Engineer: A tryptophan on a strand, beside a helix bearing both leucines and positive charges, marks this site on large ribosomal subunit protein uL6.

The target sequence is MSRIGKKAVAIPSGVQVTLAGQTVTVKGPKGQLSWTIADEVEVKQEGAELLLAPRVDTKRAKGMWGLSRTLVANMVHGVTVGFEESLELVGVGYRAAMKGTALSLQLGFSHDVDVAAPAGVTFAVPKQTEIKIAGIDKQAVGEIAAKIRRIRPPEPYKGKGVRYAGEKVRRKEGKKK

The starting minibinder is DGEEHDFDYEDYMVFIIEYRGRYFMLLQDEDDDVIKQVYLGSREKFDRMVDLAEKNVEKVVKEYLLQ

Here is the predicted structure of the unmutated complex.
Amino acid sequence: MSRIGKKAVAIPSGVQVTLAGQTVTVKGPKGQLSWTIADEVEVKQEGAELLLAPRVDTKRAKGMWGLSRTLVANMVHGVTVGFEESLELVGVGYRAAMKGTALSLQLGFSHDVDVAAPAGVTFAVPKQTEIKIAGIDKQAVGEIAAKIRRIRPPEPYKGKGVRYAGEKVRRKEGKKK
Amino acid sequence: DGEEHDFDYEDYMVFIIEYRGRYFMLLQDEDDDVIKQVYLGSREKFDRMVDLAEKNVEKVVKEYLLQ
Repeated sequence: MSRIGKKAVAIPSGVQVTLAGQTVTVKGPKGQLSWTIADEVEVKQEGAELLLAPRVDTKRAKGMWGLSRTLVANMVHGVTVGFEESLELVGVGYRAAMKGTALSLQLGFSHDVDVAAPAGVTFAVPKQTEIKIAGIDKQAVGEIAAKIRRIRPPEPYKGKGVRYAGEKVRRKEGKKK
Repeated sequence: DGEEHDFDYEDYMVFIIEYRGRYFMLLQDEDDDVIKQVYLGSREKFDRMVDLAEKNVEKVVKEYLLQ
């Protein structure tokens, strides 16, 4: 029995859930998300909870049970609270600014790097060295955060680059060859 | 449906799965219960984890699942 899948998904007040076969639609204050659950997983609404169970006692069905519960829970969280990633820019002259809804990044290249906000994602720059990325779809937020970090990942000597907030960056002592 | 790979490690199984554009790596115990789950952020990370698990599943478990 999956410890992750067995845990019911609470439906907070202000969230509406619609089940159409295997398709779960979740509507809340921040928007609406929909997901079609794998056929191996049964989904039912009982009161203010969504319950998932494997239809068969197989290795795959138990795995799909766990990940399906997580995907549904992420939808509920996304449409109520939302997901947010924070990035930090480390390095002299490294700066972020808003350019309309997009980002303009100064990361030590010969040119500024512009990054468009994907659908359902918003950027904010509370400080020149800090980027906040928000959205209701956890995958969409995670993907663009990873893309921005990859533009100039932290280098090992001085830690200059783009990092996740609180990210532990391995650093080396400077060595001359 | 989706792309999936599994790898045995002791009494556990590592299950690396793509399902409709979402990527996960799971650790299942001997009863097939999921005891750890990592949400992979991209196709690139999925491919990298599959390649790593093919070469050294113990490293995947110890560095990415039981950490």

Analyst: All structures and binding effects here are computed, not measured. The binder lays its sheet across that helix, with its Y19 and R20 against the tryptophan, target W35. Mutations are always in the binder, and the residues they touch are the target's.

Engineer: Binder D33 rests on target M1 and hydrogen-bonds to its backbone, while I35 grazes R3. True or false: D33Y+I35Q would outperform the starting design.

Analyst: False, the two are predicted to tie, so the start remains the working design. Y33 lies against R3 and W65, while Q35 meets M1 and bonds to the S2 backbone. This may simply exchange contacts of similar worth.

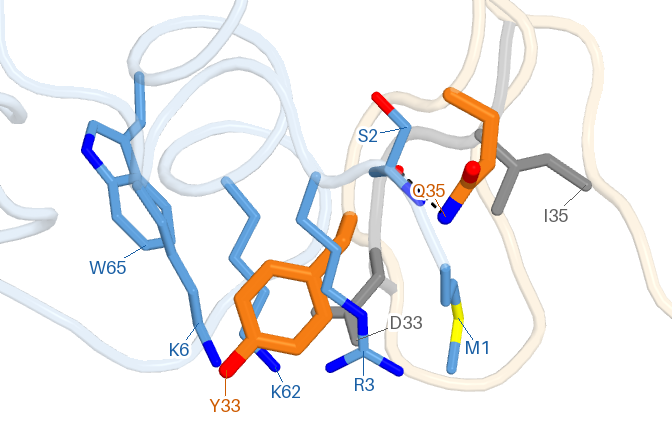
D33Y+I35Q near target M1, S2, R3 and W65, with old side chains gray, new ones orange and target residues blue. Each close-up shows one of several predicted models, with close polar atoms joined by dashes; the text goes by what most predictions agree on, which may be fewer bonds.

Engineer: Binder G21 skims Q139, and F24 covers L67 and L71. Q37 touches I4 and hydrogen-bonds to T70 and the L67 backbone. Does G21Y+F24L+Q37Y disrupt association?

Analyst: Yes, predicted association is severely disrupted. No reliable pose emerges, so the cause is uncertain. Leucine may cover the target's leucines less well, or the rigid tyrosines may not fit.

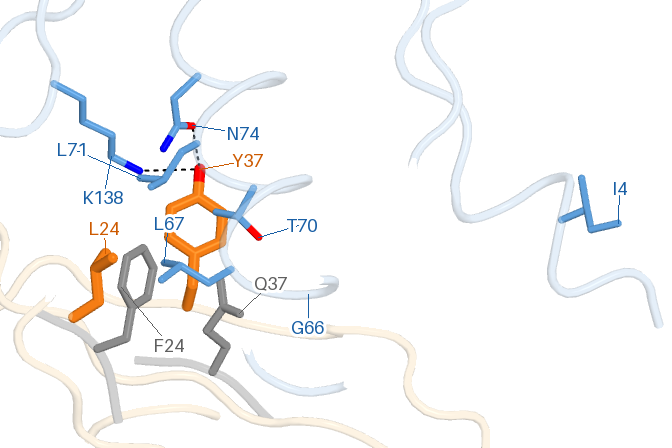
Q37Y and F24L near target I4, L67, T70 and L71.

Engineer: E4, on the binder's first strand, touches R60. Loop residue R20 lies against W35 and T36, bonding to the latter's backbone. True or false: E4R+R20T strengthens binding.

Analyst: False; predicted binding gets weaker, and the mutant cannot be placed with confidence. Arginine at position 4 may repel target R60, and threonine may be too short to cover W35.

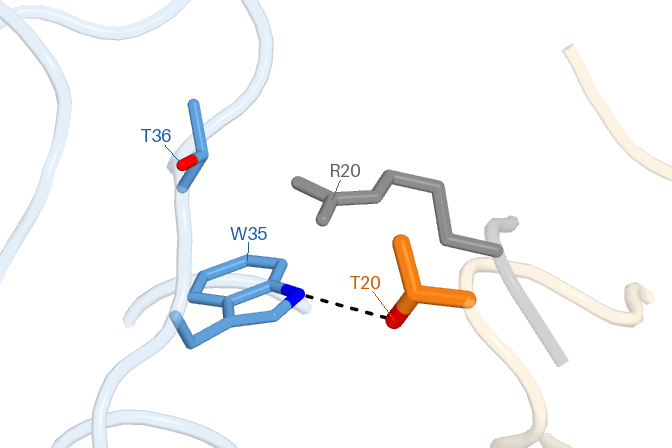
R20T beside target W35 and T36.

Engineer: M13, on the binder's second strand, leans on K59, and Y23 only brushes Q139. Would M13E+Y23M outperform the working design?

Analyst: Yes, by a large predicted margin, and it becomes the working design. E13 forms a salt bridge with K59, while M23 hardly reaches Q139 and E143. Pairing an acid with the lysine is a plausible reason, though neither mutation is tested alone.

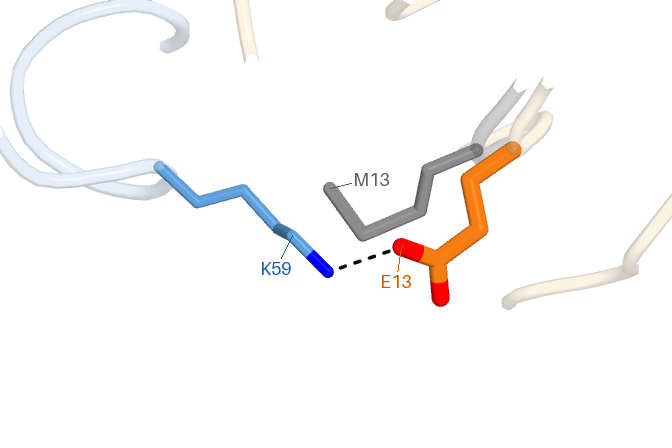
M13E beside target K59.

Engineer: Binder D32 touches K59 from a loop. Q37 sits against I4 and L67, still bonded to T70 and the L67 backbone. Does D32T+Q37R disrupt association?

Analyst: Yes, the predicted loss is large, with no dependable pose to inspect. Removing an acid and adding a base probably suits this positively charged surface poorly.

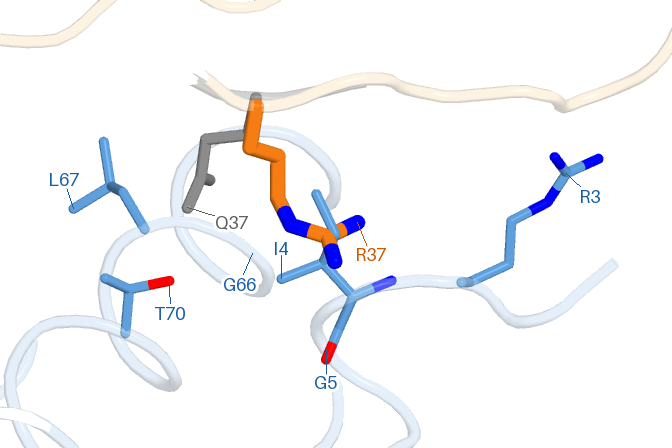
Q37R, laid onto the earlier design's pose, near target R3, I4, L67 and T70.

Engineer: Binder E4 now has a salt bridge with R60, D29 has no stable contact, and D32 touches K59. True or false: E4P+D29E+D32L strengthens binding.

Analyst: False; modelled binding weakens. P4 rests on R60, E29 stays unengaged, and L32 grazes K7. The binder shifts, gaining a salt bridge from its D6 to K59 but losing some contact with T70 and L71. Proline may distort the strand, and leucine removes a charge from a loop facing basic residues.

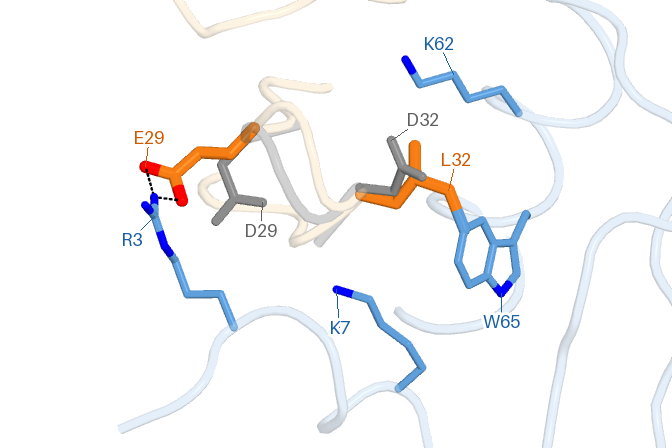
D32L and D29E near target R3, K7, K62 and W65, with the old binder laid onto the new pose.

Engineer: Binder Y19 lies against W35 and M64, L26 covers G63, and the R43 backbone bonds to E143. True or false: Y19V+L26A+R43Y would outperform the working design.

Analyst: False, it is expected to underperform. V19 only skims W35, M64 and L67, and A26 loses steady contact. Y43 keeps the backbone bond and adds packing against E143. The smaller side chains at 19 and 26 probably leave nonpolar surface uncovered.

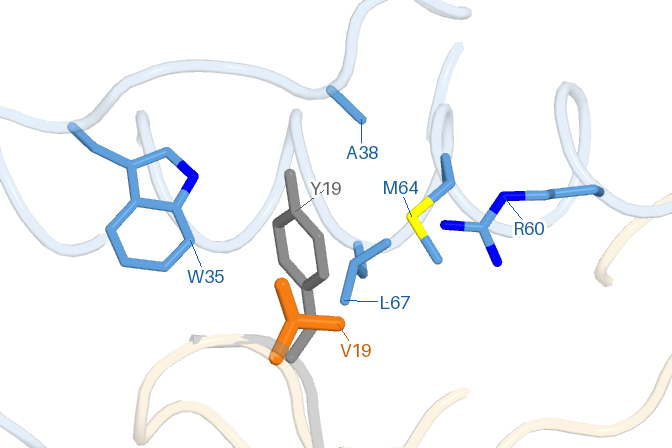
Y19V near target W35, M64 and L67.

Engineer: Besides Y19 on W35 and M64, and D32 on K59, the binder has Y39 touching K138 and hydrogen-bonding to Q139. Does Y19F+D32G+Y39F disrupt association?

Analyst: Yes, greatly, in the prediction. F19 still meets W35 and M64 and adds A38, but G32 and F39 make no lasting contact. The bond from binder G41 to Q139 also goes. The missing hydroxyls or a looser, less acidic loop could be responsible.

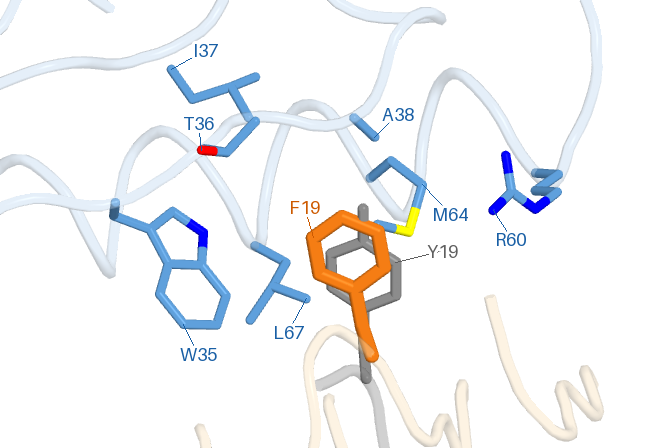
Y19F near target W35, A38 and M64.

Engineer: Binder R20 engages W35 and the T36 backbone, I35 grazes R3, and Y39 meets K138 and Q139. True or false: R20K+I35A+Y39N strengthens binding.

Analyst: False; computed binding gets much weaker. K20 stays on W35 without the backbone bond, A35 loses touch, and N39 scarcely reaches N74, K138 and Q139. Asparagine likely lacks the reach of tyrosine, and lysine preserves the charge of arginine but not its shape.

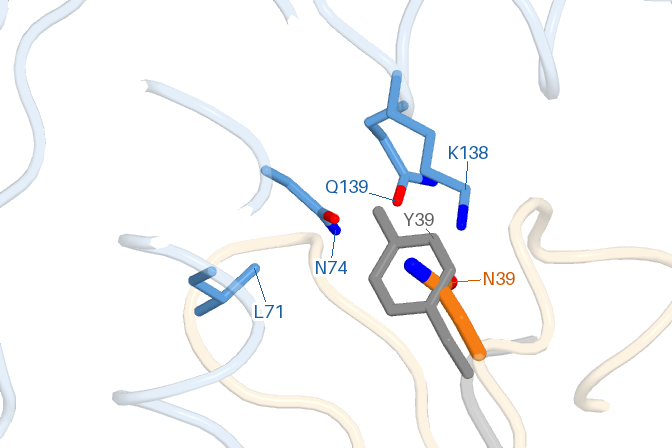
Y39N near target L71, N74, K138 and Q139.

Engineer: Binder G21 skims Q139 from a loop, and Q37, on the fourth strand, contacts I4, L67 and T70. Would G21S+Q37S outperform the working design?

Analyst: Yes, it is predicted to bind better, and both mutations carry forward. S21 still only skims Q139, while S37 bonds to T70 and the G66 backbone. Binder Y19 and L26 gain contact with L67, and the M23 backbone bonds to Q139, although E4 loses its salt bridge and Y39 its hydrogen bond. The sheet may settle more favorably against the helix.

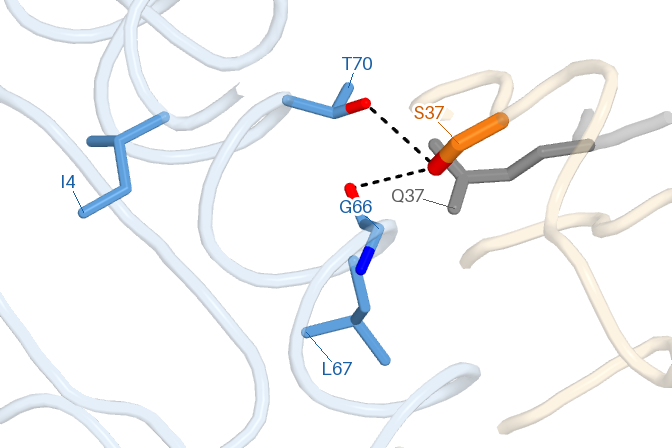
Q37S near target I4, G66, L67 and T70.

Engineer: Binder R20 still engages W35 and T36. E44, on the binder's helix, touches A146, hydrogen-bonds to Y164 and forms a salt bridge with R149. Does R20M+E44D disrupt association?

Analyst: Yes, modelled association is weaker. M20 retains only the W35 contact, and D44 only the bond to Y164. Aspartate may be too short to reach R149, and methionine lacks the flat, polar tip of arginine.

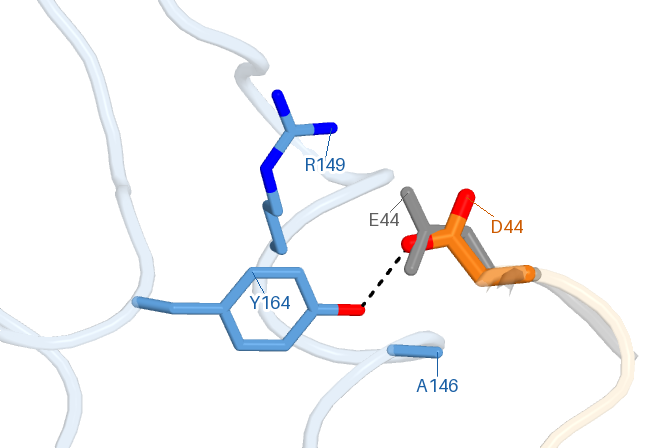
E44D near target A146, R149 and Y164.

Engineer: On the binder's third strand, the M23 backbone bonds to Q139, and L26 covers G63 and L67. True or false: M23Y+L26K strengthens binding.

Analyst: False; predicted binding declines. Y23 rests on Q139 without that bond, K26 keeps G63 but loses L67, and binder Q28 loses its bond to K59. A charge may be unwelcome on this nonpolar stretch of helix, though its effect is not isolated.

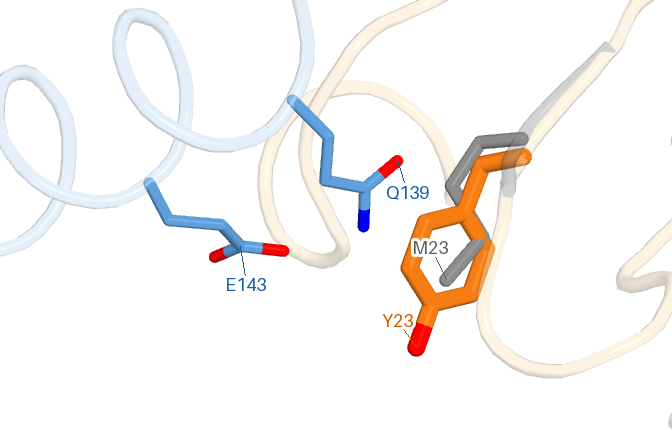
M23Y near target Q139 and E143.

Engineer: Binder Q28 hydrogen-bonds to the K59 backbone, and R43 uses its own backbone to bond to E143. True or false: Q28E+R43K would outperform the working design.

Analyst: False, it is predicted to fall far short. K43 keeps its bond, but E28 merely brushes K59 and G63, and binder L26 and Y39 slip off the target's leucines. Glutamate cannot donate a hydrogen bond to a backbone carbonyl as glutamine can, which may outweigh any attraction to nearby lysines.

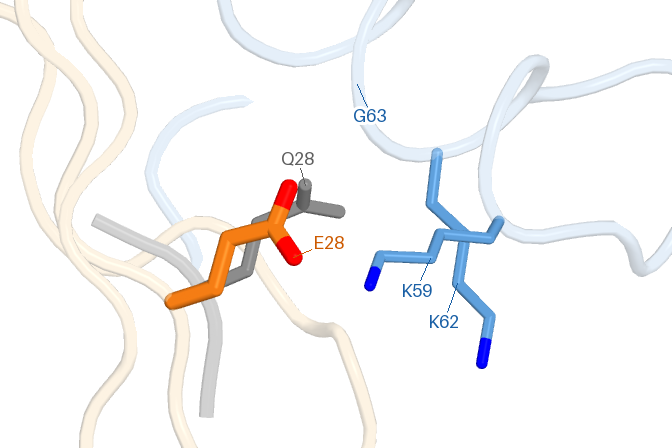
Q28E near target K59, K62 and G63.

Engineer: Binder Y19 lies against W35, M64 and L67, while E44 engages A146, R149 and Y164. Does Y19W+E44F disrupt association?

Analyst: Yes, computed association drops sharply. W19 keeps those neighbors and adds A38. F44 lies against R149 and Y164 with neither the salt bridge nor the hydrogen bond. Those losses may explain the result, though the larger ring at 19 could also disturb the fit.

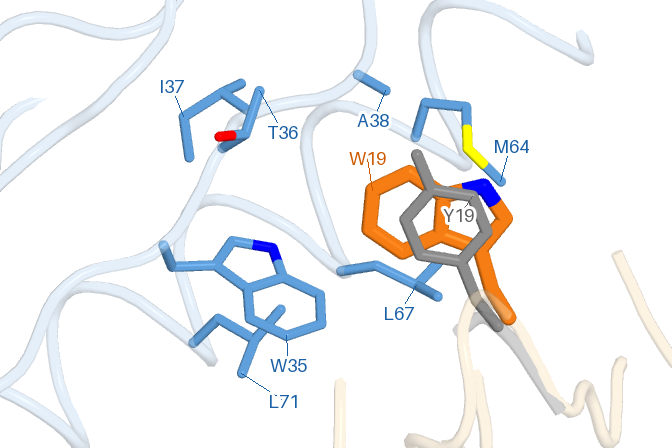
Y19W near target W35, A38, M64 and L67.

Engineer: Binder E4 now has no stable contact, M23 bonds to Q139, and S37 bonds to G66 and T70. True or false: E4V+M23Y+S37M strengthens binding.

Analyst: True, predicted binding improves, and this becomes the working design. V4 sits against R60 and M64, M37 covers T70 and L71, and Y23 has no steady partner. The pose shifts, letting the backbones of binder D1 and G2 bond to R60, while R20 loses its bond to T36. Added nonpolar packing may more than repay the lost hydrogen bonds, but no single mutation can take the credit.

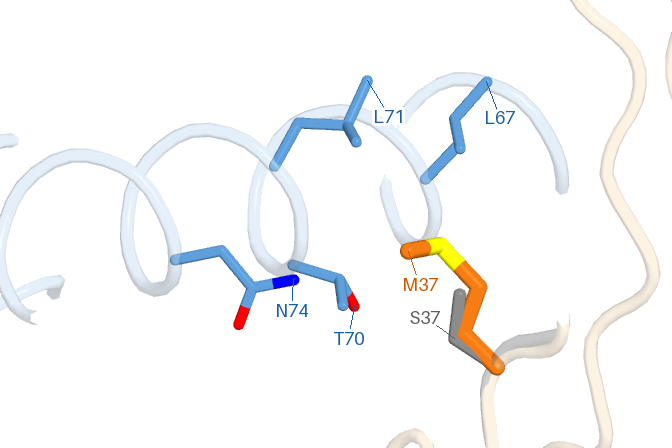
S37M near target L67, T70, L71 and N74, with the old binder laid onto the new pose.

Engineer: On the binder's second strand, F15 covers K62 and G63, and I17 covers G63, M64 and L67. Would F15H+I17Q outperform the working design?

Analyst: No, it is predicted to do far worse. H15 keeps only G63. Q17 touches G63 and L67 and bonds to the G63 and M64 backbones, while binder V4 loses M64. Burying polar groups here probably costs more in lost contact with water than the new bonds return.

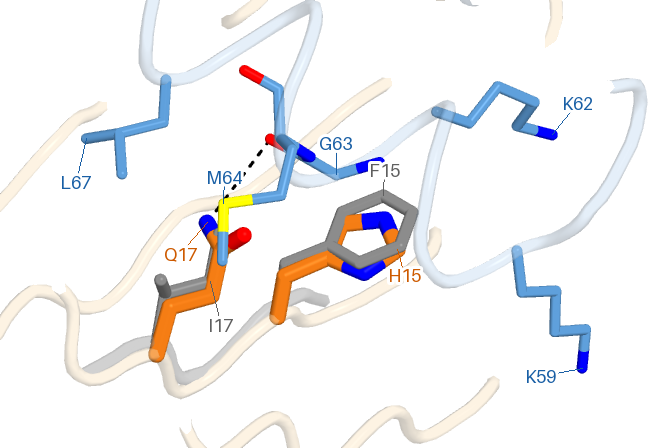
I17Q and F15H near target K62, G63, M64 and L67.

Engineer: Which design ranks best overall?

Analyst: The one differing from the start by E4V+M13E+G21S+Q37M, with position 23 back to tyrosine. It is predicted to bind far better than the start, with a confidently modelled interface.

Its sequence is DGEVHDFDYEDYEVFIIEYRSRYFMLLQDEDDDVIKMVYLGSREKFDRMVDLAEKNVEKVVKEYLLQ

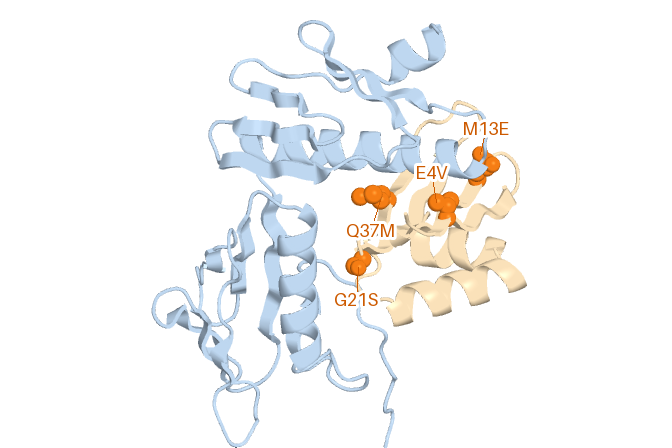
The whole final complex, with the target pale blue, the binder pale orange and side chains that differ from the start as orange spheres.

Engineer: What does this target want from a binder?

Analyst: The predictions favor a nonpolar sheet face over the target helix from G63 to L71, supplied by binder V4, F15, I17, F24, L26 and M37. They favor tyrosine at 19 and arginine at 20 against target W35, and tyrosine at 39 reaching L71, K138 and Q139. Around that core, acids suit the target's bases: binder D8 and E13 pair with K59, E13 and D32 with K62, D32 with R3, and D33 with K7. Glutamine at 28 and glutamate at 44 also look worth keeping, though their contacts come from an earlier pose.

The predictions disfavor polar replacements at 15, 17 and 26, smaller side chains at 19 and 39, loss of the acid at 32, and tyrosine or arginine at 37, where serine and methionine both fit. Every mutant combines mutations, so each of these preferences remains an inference.